Changing a helical minibinder against an archaeal leucine-rich repeat protein

The surface this binder covers is built mostly from loops and is rich in tyrosines, with a short helix and some charged side chains around it. It belongs to a leucine-rich repeat domain-containing protein from an Altiarchaeales archaeon.

Target sequence: MKTVSPDDARGLILSGKAPSGLHVEGYLYLHGCTSINSLPEGLHVGGYLYLVGCTSLKSLPEGMHVRGSLYLFKCTSLKRLPYSIHVGGSILCDPELIENLPYEDLPLYMGLKWDNQKTFDKRLEGAL

Starting binder sequence: QKTERERNDEIIDKVVHKMNIMVYNEMKDMTEEEIKKEAKKLEKEAKDILKKRNLTPLQREFLEDVLEEVLELVEERLEELKQ

In silico complex, binder last:
Amino acid sequence: MKTVSPDDARGLILSGKAPSGLHVEGYLYLHGCTSINSLPEGLHVGGYLYLVGCTSLKSLPEGMHVRGSLYLFKCTSLKRLPYSIHVGGSILCDPELIENLPYEDLPLYMGLKWDNQKTFDKRLEGAL
Amino acid sequence: QKTERERNDEIIDKVVHKMNIMVYNEMKDMTEEEIKKEAKKLEKEAKDILKKRNLTPLQREFLEDVLEEVLELVEERLEELKQ
Repeated sequence: MKTVSPDDARGLILSGKAPSGLHVEGYLYLHGCTSINSLPEGLHVGGYLYLVGCTSLKSLPEGMHVRGSLYLFKCTSLKRLPYSIHVGGSILCDPELIENLPYEDLPLYMGLKWDNQKTFDKRLEGAL
Repeated sequence: QKTERERNDEIIDKVVHKMNIMVYNEMKDMTEEEIKKEAKKLEKEAKDILKKRNLTPLQREFLEDVLEEVLELVEERLEELKQ
């Protein structure tokens, strides 16, 4: 496991050189990075992860761990969440992301906190 | 226990959270007057942080970038409401 500063992590991710299991010491700011298609598997962020406006991001990595909140507004290409994800704070996202999650996946996310919790609860209720 | 950088990250996150919630979730249901009032409040809060806190260059750039985007979205919404 390699622990790096936020600046170093940003550089590794933007250059495509971030290893699996990258551990970021603190907050990771990647807002508006339209060139990013994916993040390293097992990414661990010790603070908050800000991905607002990452319009080319198609998926989040399996085993992702964010100690703080996860910001996903305007991630317009993101259609699914990983099966294994930990978010210590809240997930902030467009309601469309929640509305489009596969019904079979919803129970996996019952332990997460959502900024639009009512939207998630309504989706989960309809799937049960 | 917490460093100055870590404390500043938490403070920045709180205002960024409020700004994001306003413009991406709440603003569609707000009146023009409510939008102006809340936007002015959040802008002042963000600018106070920028003025008063010893931010790293990355922290400063991040908060400035978010504030600029938020204010653009507010102006777009206010223009929509005039039409």

The binder has 83 residues and meets the target with its first and third helices. Each design is made from the best one so far, its parent. All structures and effects on binding described here are computed, and none has been tested by experiment.

The first design pairs Asn20Lys with Phe62Trp, which is predicted to make the binder far less potent than its parent. In the parent, Asn20 on helix 1 hydrogen-bonds to target Tyr50 and lies against Tyr71 and Phe73, while Phe62 on helix 3 rests on target Tyr29, His31 and Tyr50. The variant cannot be placed reliably. Larger side chains may crowd this patch, though either change could be responsible.

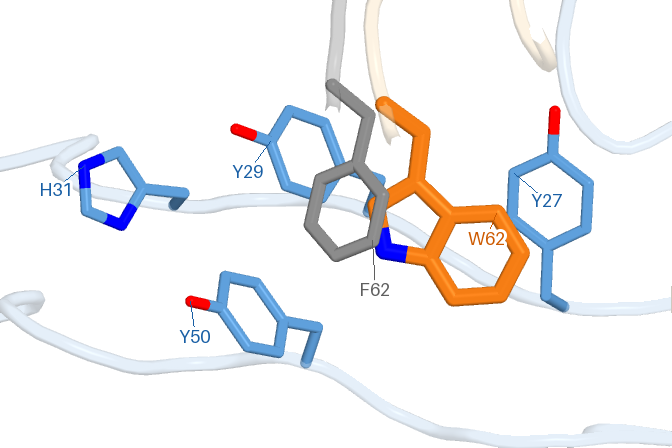
Phe62Trp, with the old side chain in gray, the new one in orange, and target Tyr27, Tyr29, His31 and Tyr50 in blue. In every panel, a dashed line is a polar contact in that particular model; the text goes by what most predictions agree on, which may be fewer bonds.

With Glu69Arg in place, predicted binding stays about level, and the parent is kept. This helix 3 residue gives up a salt bridge to target Lys74 and leans on target His31 instead. Either the bridge is worth little or the new contact makes up for it.

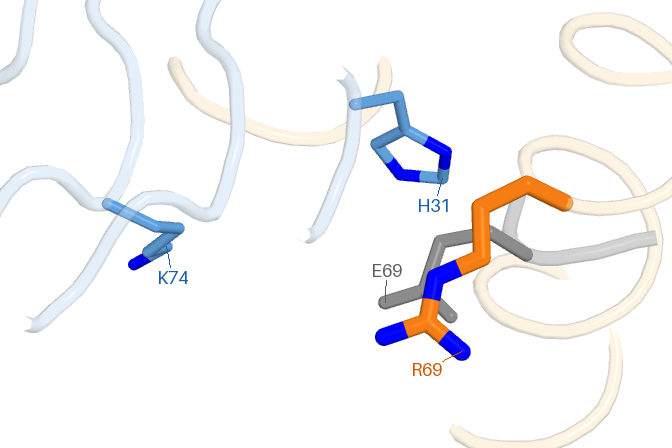
Glu69Arg beside target His31 and Lys74.

As for the Asp13Ser variant, it is expected to bind about as well as the parent, which stays. Serine on helix 1 still touches target Tyr48 but loses the hydrogen bond to Tyr71, and binder Val66 slips off target Tyr50. The carboxylate seems dispensable.

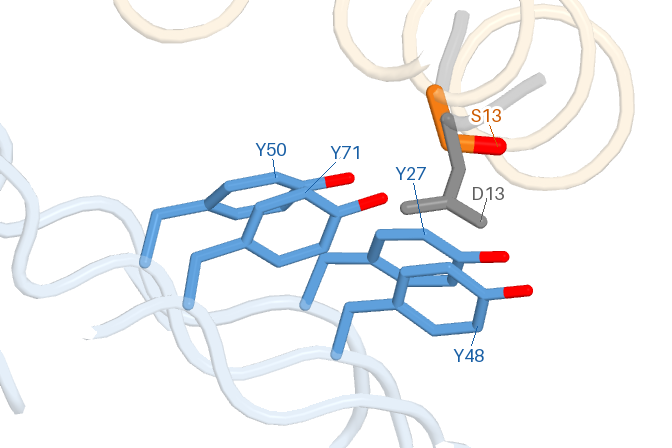
Asp13Ser among target Tyr27, Tyr48, Tyr50 and Tyr71.

Here His17Tyr raises predicted binding, and the design becomes the parent. The histidine on helix 1 touches target Tyr71 and Leu92, whereas the tyrosine keeps only Leu92. Elsewhere, binder Asp65 gains a hydrogen bond to target Tyr29. The larger ring may cover the leucine better, but the contacts do not clearly explain the gain.

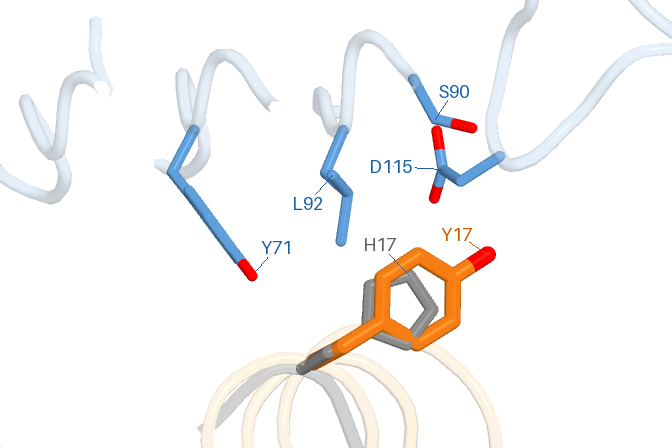
His17Tyr near target Tyr71, Ser90, Leu92 and Asp115.

Tyr24Val is predicted to leave the binder much weaker than its parent and is dropped. The tyrosine reaches from helix 1 across target Val52, Phe73 and Lys74, and with valine no dependable complex emerges. A short, branched side chain probably cannot span that patch, and it is also less at home in a helix.

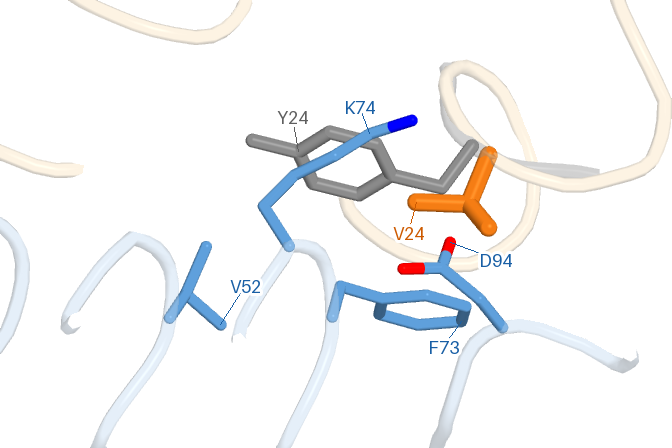
Tyr24Val laid onto the parent's pose, with target Val52, Phe73, Lys74 and Asp94.

With Asn25Ile, modeled binding hardly moves, so the parent stands. The asparagine on helix 1 only grazes target Asp115. Isoleucine settles against target Phe73, and binder Arg5 picks up target Glu25, but these added contacts bring no evident benefit.

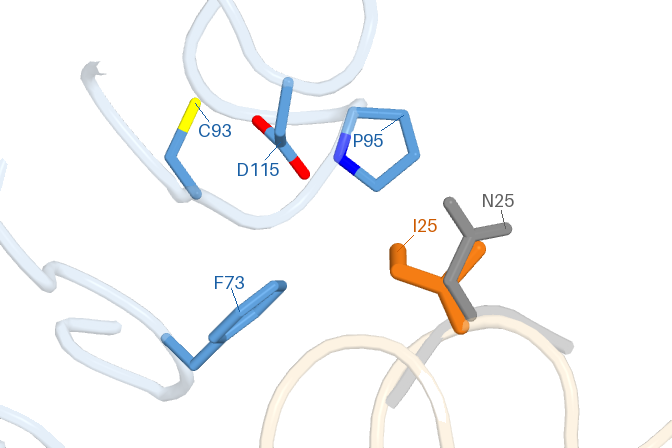
Asn25Ile with target Phe73, Cys93, Pro95 and Asp115.

Now take the variant with Asp13Met and Met22Phe: it is predicted to bind far better and becomes the parent. Asp13 touches target Tyr48 and hydrogen-bonds to Tyr71, while methionine stretches among target Tyr27, Tyr29, Tyr48 and Tyr71. A flexible, nonpolar side chain plausibly suits these rings better than a charge that is costly to bury. Binder residue 22 has no lasting target contact before or after, so Met13 is the likelier cause, although the two changes are not separated.

The binder also shifts on the surface. Its Arg5 forms a salt bridge with target Asp7, and its Asp9 and Asn25 hydrogen-bond to target Tyr29 and Asp115, respectively. Meanwhile its Val16 leaves target Tyr71, and its Ile21 draws back from target Leu92 and Asp115.

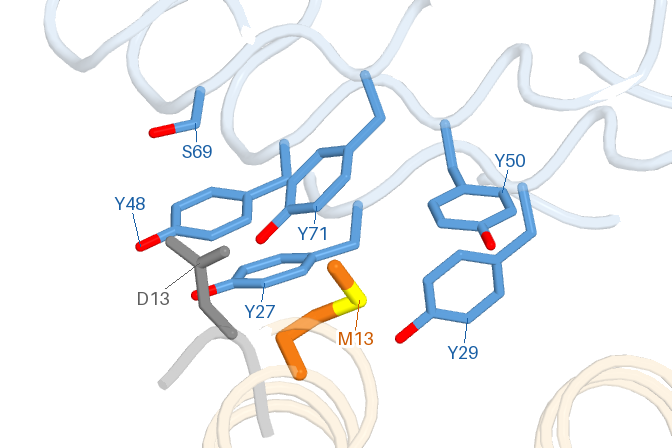
Asp13Met among target Tyr27, Tyr29, Tyr48, Tyr50 and Tyr71.

Asn25Lys and Leu58Tyr together raise computed binding, and both are carried forward. Lysine turns the hydrogen bond with target Asp115 into a salt bridge and lies along target Phe73. On helix 3, Leu58 touches target Asp7 and Arg10. Tyrosine keeps these, adds target Pro6 and Tyr29, and hydrogen-bonds to the backbone of target Tyr27 and Tyr29, which a leucine side chain cannot do. Binder Arg5 loses its bridge to target Asp7. Either change could contribute to the gain.

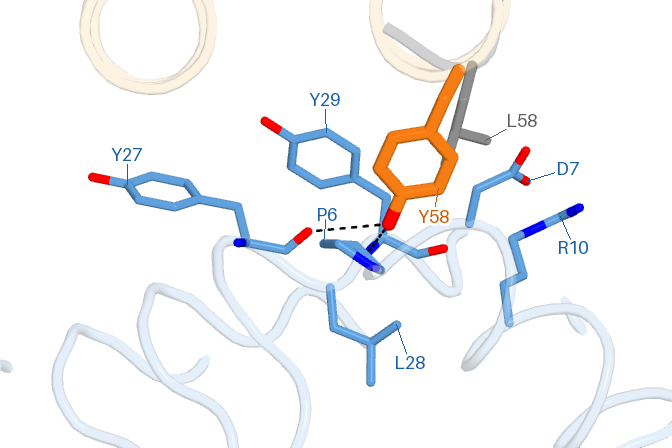
Leu58Tyr with target Pro6, Asp7, Arg10, Tyr27 and Tyr29.

The reversions Met13Asp and Tyr58Leu are expected to make the binder far less potent, and the parent is retained. Aspartate returns to target Tyr48 and Tyr71 without methionine's reach to Tyr27, Tyr29 and Tyr50. Leucine stays near the target's helix but loses Arg10 and the bond to the Tyr29 backbone. Binder Asp9 and Asp65 also lose hydrogen bonds. This supports the value of Met13 and Tyr58 as a pair, without apportioning it.

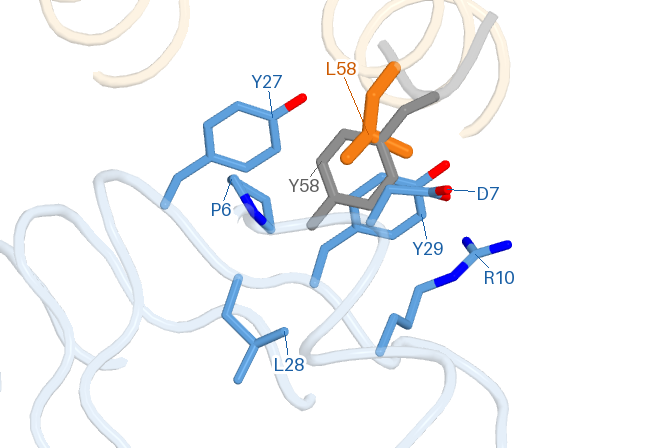
Tyr58Leu with target Pro6, Asp7, Arg10, Tyr27 and Tyr29.

With Asp9Phe and Lys25Trp in place, predicted binding falls steeply, and neither is kept. Phenylalanine on helix 1 touches target Tyr27 and Tyr48 but cannot make the aspartate's hydrogen bond to Tyr29. Tryptophan meets target Phe73, Pro95 and Asn116 at the price of the Asp115 salt bridge. Binder Phe62 and Asp65 come off target His31, and new polar contacts elsewhere do not rescue the design. An aromatic surface evidently does not reward every added ring.

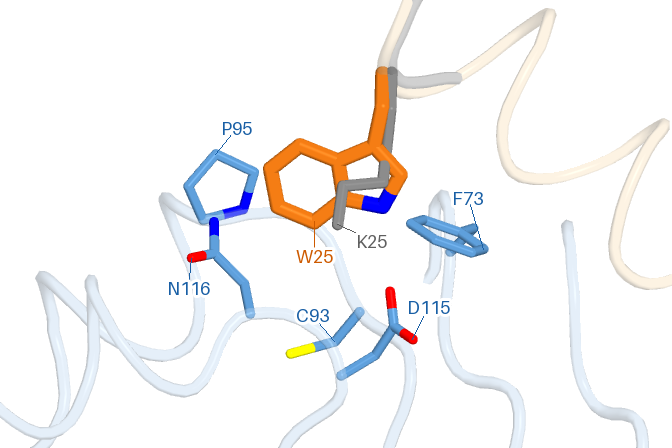
Lys25Trp near target Phe73, Pro95, Asp115 and Asn116.

The story with Lys25Gln is that modeled binding is about the same, so lysine stays. Glutamine still lies on target Phe73 and reaches Asp115 with a neutral hydrogen bond. The charge therefore seems unnecessary, which hints that Tyr58 supplies much of the gain it shares with Lys25.

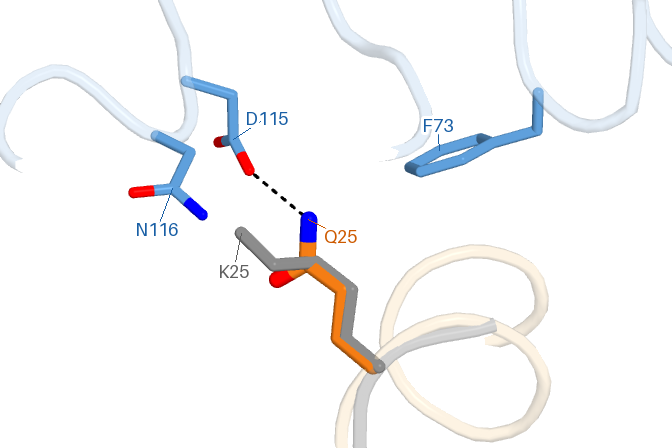
Lys25Gln beside target Phe73, Asp115 and Asn116.

Here Asn20Trp and Phe62Val sharply lower predicted binding and are discarded. Both original residues meet target Tyr50, the asparagine through a hydrogen bond, and the variant has no trustworthy placement. Tryptophan may be too bulky between target Tyr50, Tyr71 and Phe73, or valine too small to cover Tyr29 and His31, or both.

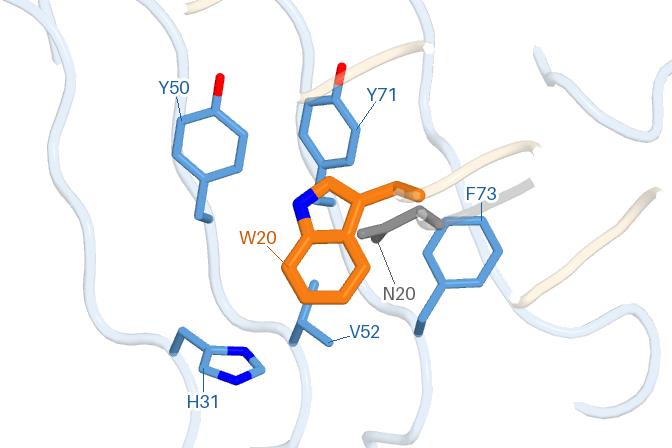
Asn20Trp among target His31, Tyr50, Val52, Tyr71 and Phe73.

Val16Trp with Tyr58Lys is predicted to render the binder much weaker than the parent, which remains. Val16 on helix 1 sits against target Tyr50, where tryptophan may not fit, and lysine removes the ring and hydroxyl that tie position 58 to the target's helix and nearby backbone. The modeled complex is too uncertain to say which matters more.

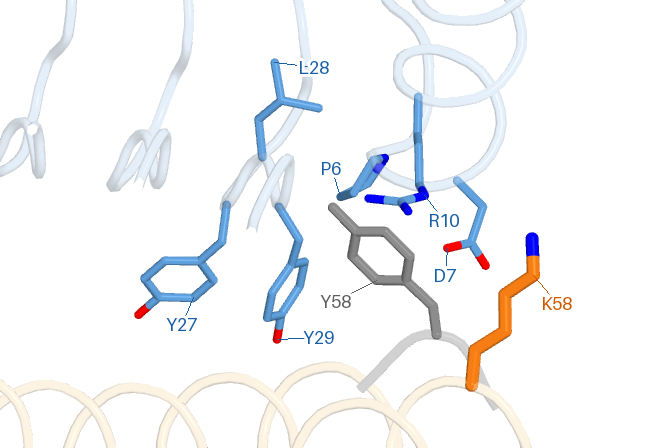
Tyr58Lys with target Pro6, Asp7, Arg10, Tyr27 and Tyr29.

With Asp65Thr and Val66Phe on helix 3, computed binding falls, and the pair is dropped. Aspartate hydrogen-bonds to target His31, which threonine only brushes. Phenylalanine finds just target Tyr50, as valine does, and binder Tyr58 loses its bond to the target Tyr27 backbone. The lost hydrogen bonds are a reasonable explanation.

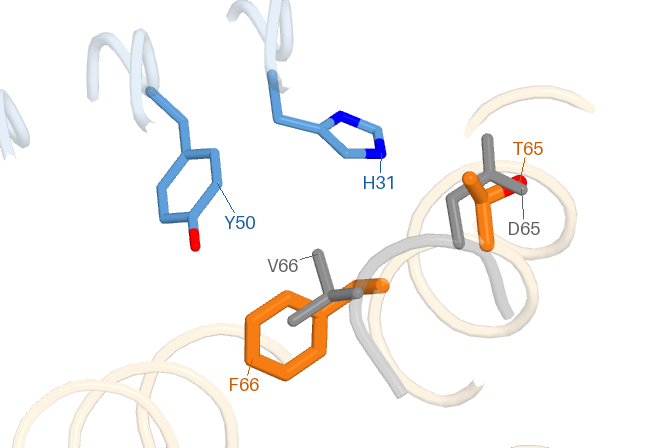
Val66Phe and Asp65Thr beside target His31 and Tyr50.

As for Ile21Met, it is expected to bind much like the parent and is not adopted. Both side chains merely skim target Leu92 and Asp115 from helix 1, so this position appears peripheral.

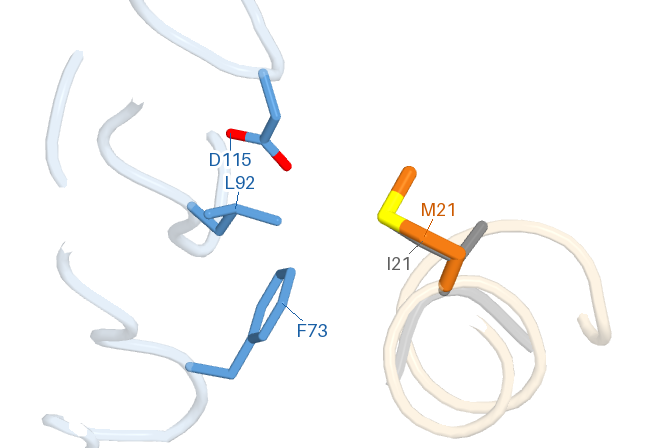
Ile21Met near target Phe73, Leu92 and Asp115.

Here Phe62Tyr lowers predicted binding by a wide margin, and phenylalanine stays. The binder adopts a different pose, in which residue 62 leaves target Tyr29, His31 and Tyr50 for Tyr83 and Ser84, hydrogen-bonding to the Tyr83 backbone. Since the only addition is a hydroxyl, the original site probably lacks the room or a partner for it.

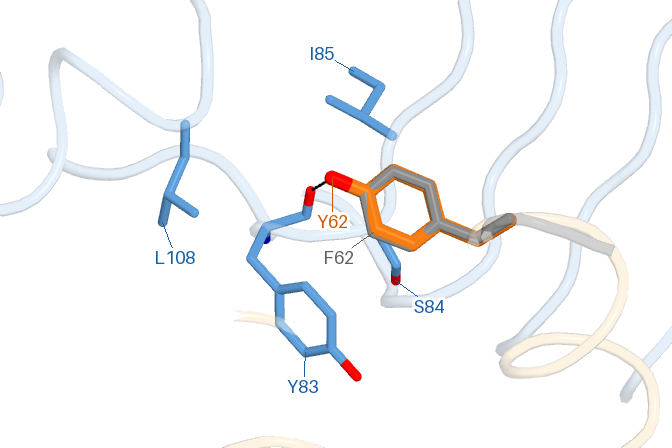
Phe62Tyr with the old binder laid onto the new pose, near target Tyr83, Ser84, Ile85 and Leu108.

Asp9Leu and Phe62His are predicted to make the binder far less potent than its parent and are set aside. Leucine keeps target Tyr27 but forfeits the hydrogen bond to Tyr29. The smaller, more polar histidine holds target Tyr29 and Tyr50 while trading His31 for Tyr27. Binder Met13 and Tyr58 lose their respective contact and backbone bond with target Tyr27. A new salt bridge from binder Glu61 to target Arg10 apparently cannot compensate.

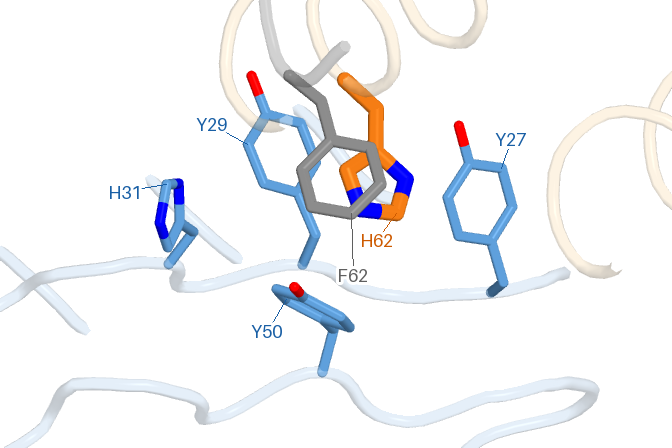
Phe62His among target Tyr27, Tyr29, His31 and Tyr50.

With Asp9Tyr and Glu61Arg, modeled binding drops a long way, and the parent holds. Tyrosine stays on target Tyr27 without the bond to Tyr29. Glu61 on helix 3 scarcely reaches target His31, whereas arginine forms a salt bridge with target Asp7. However, binder Met13, Tyr58 and Phe62 lose target Tyr27, Arg10 and His31, respectively. Every replacement of Asp9 loses the same hydrogen bond and fares badly, though always alongside another change.

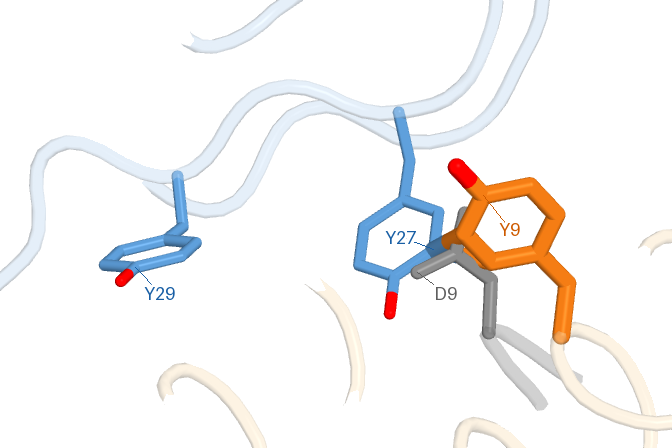
Asp9Tyr beside target Tyr27 and Tyr29.

The best design overall carries Asp13Met, His17Tyr, Met22Phe, Asn25Lys and Leu58Tyr. It is predicted to bind far better than the starting binder, and its interface is modeled with confidence.

Final binder sequence: QKTERERNDEIIMKVVYKMNIFVYKEMKDMTEEEIKKEAKKLEKEAKDILKKRNLTPYQREFLEDVLEEVLELVEERLEELKQ

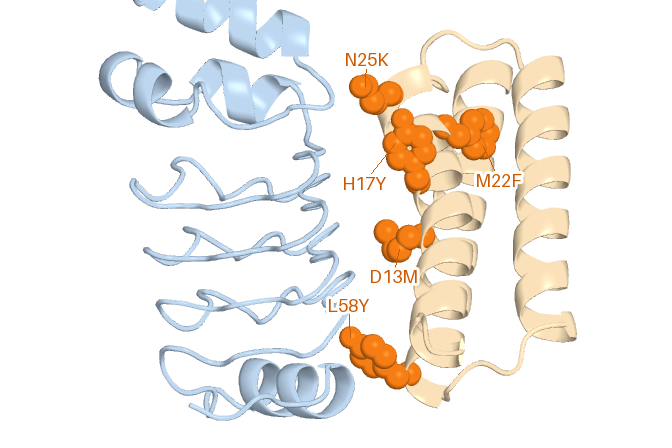
The whole final complex, with the target in pale blue, the binder in pale orange and the side chains that differ from the start as orange spheres.

For this target, the predictions favor side chains fitted closely to the tyrosine-rich surface and held by well-placed hydrogen bonds. On binder helix 1, that means a flexible, nonpolar methionine at 13, tyrosine at 17 against target Leu92, and tyrosine at 24 across target Val52, Phe73 and Lys74. On helix 3, it means phenylalanine at 62 and a tyrosine at 58 that reaches the target's backbone. Binder Asp9, Asn20 and Asp65, which hydrogen-bond to target Tyr29, Tyr50 and His31, look worth keeping, as do the small valines at 16 and 66, although that evidence comes from paired changes. Lysine and glutamine serve about equally at 25, and positions 21 and 69 tolerate the changes tried.

The predictions argue against cutting binder Tyr24 down to valine, altering Phe62 even by a hydroxyl, or exchanging the small hydrogen-bonding residues for bulky hydrophobic ones. They also give little reason to pursue salt bridges at the rim at the expense of the fit against the target's aromatic rings.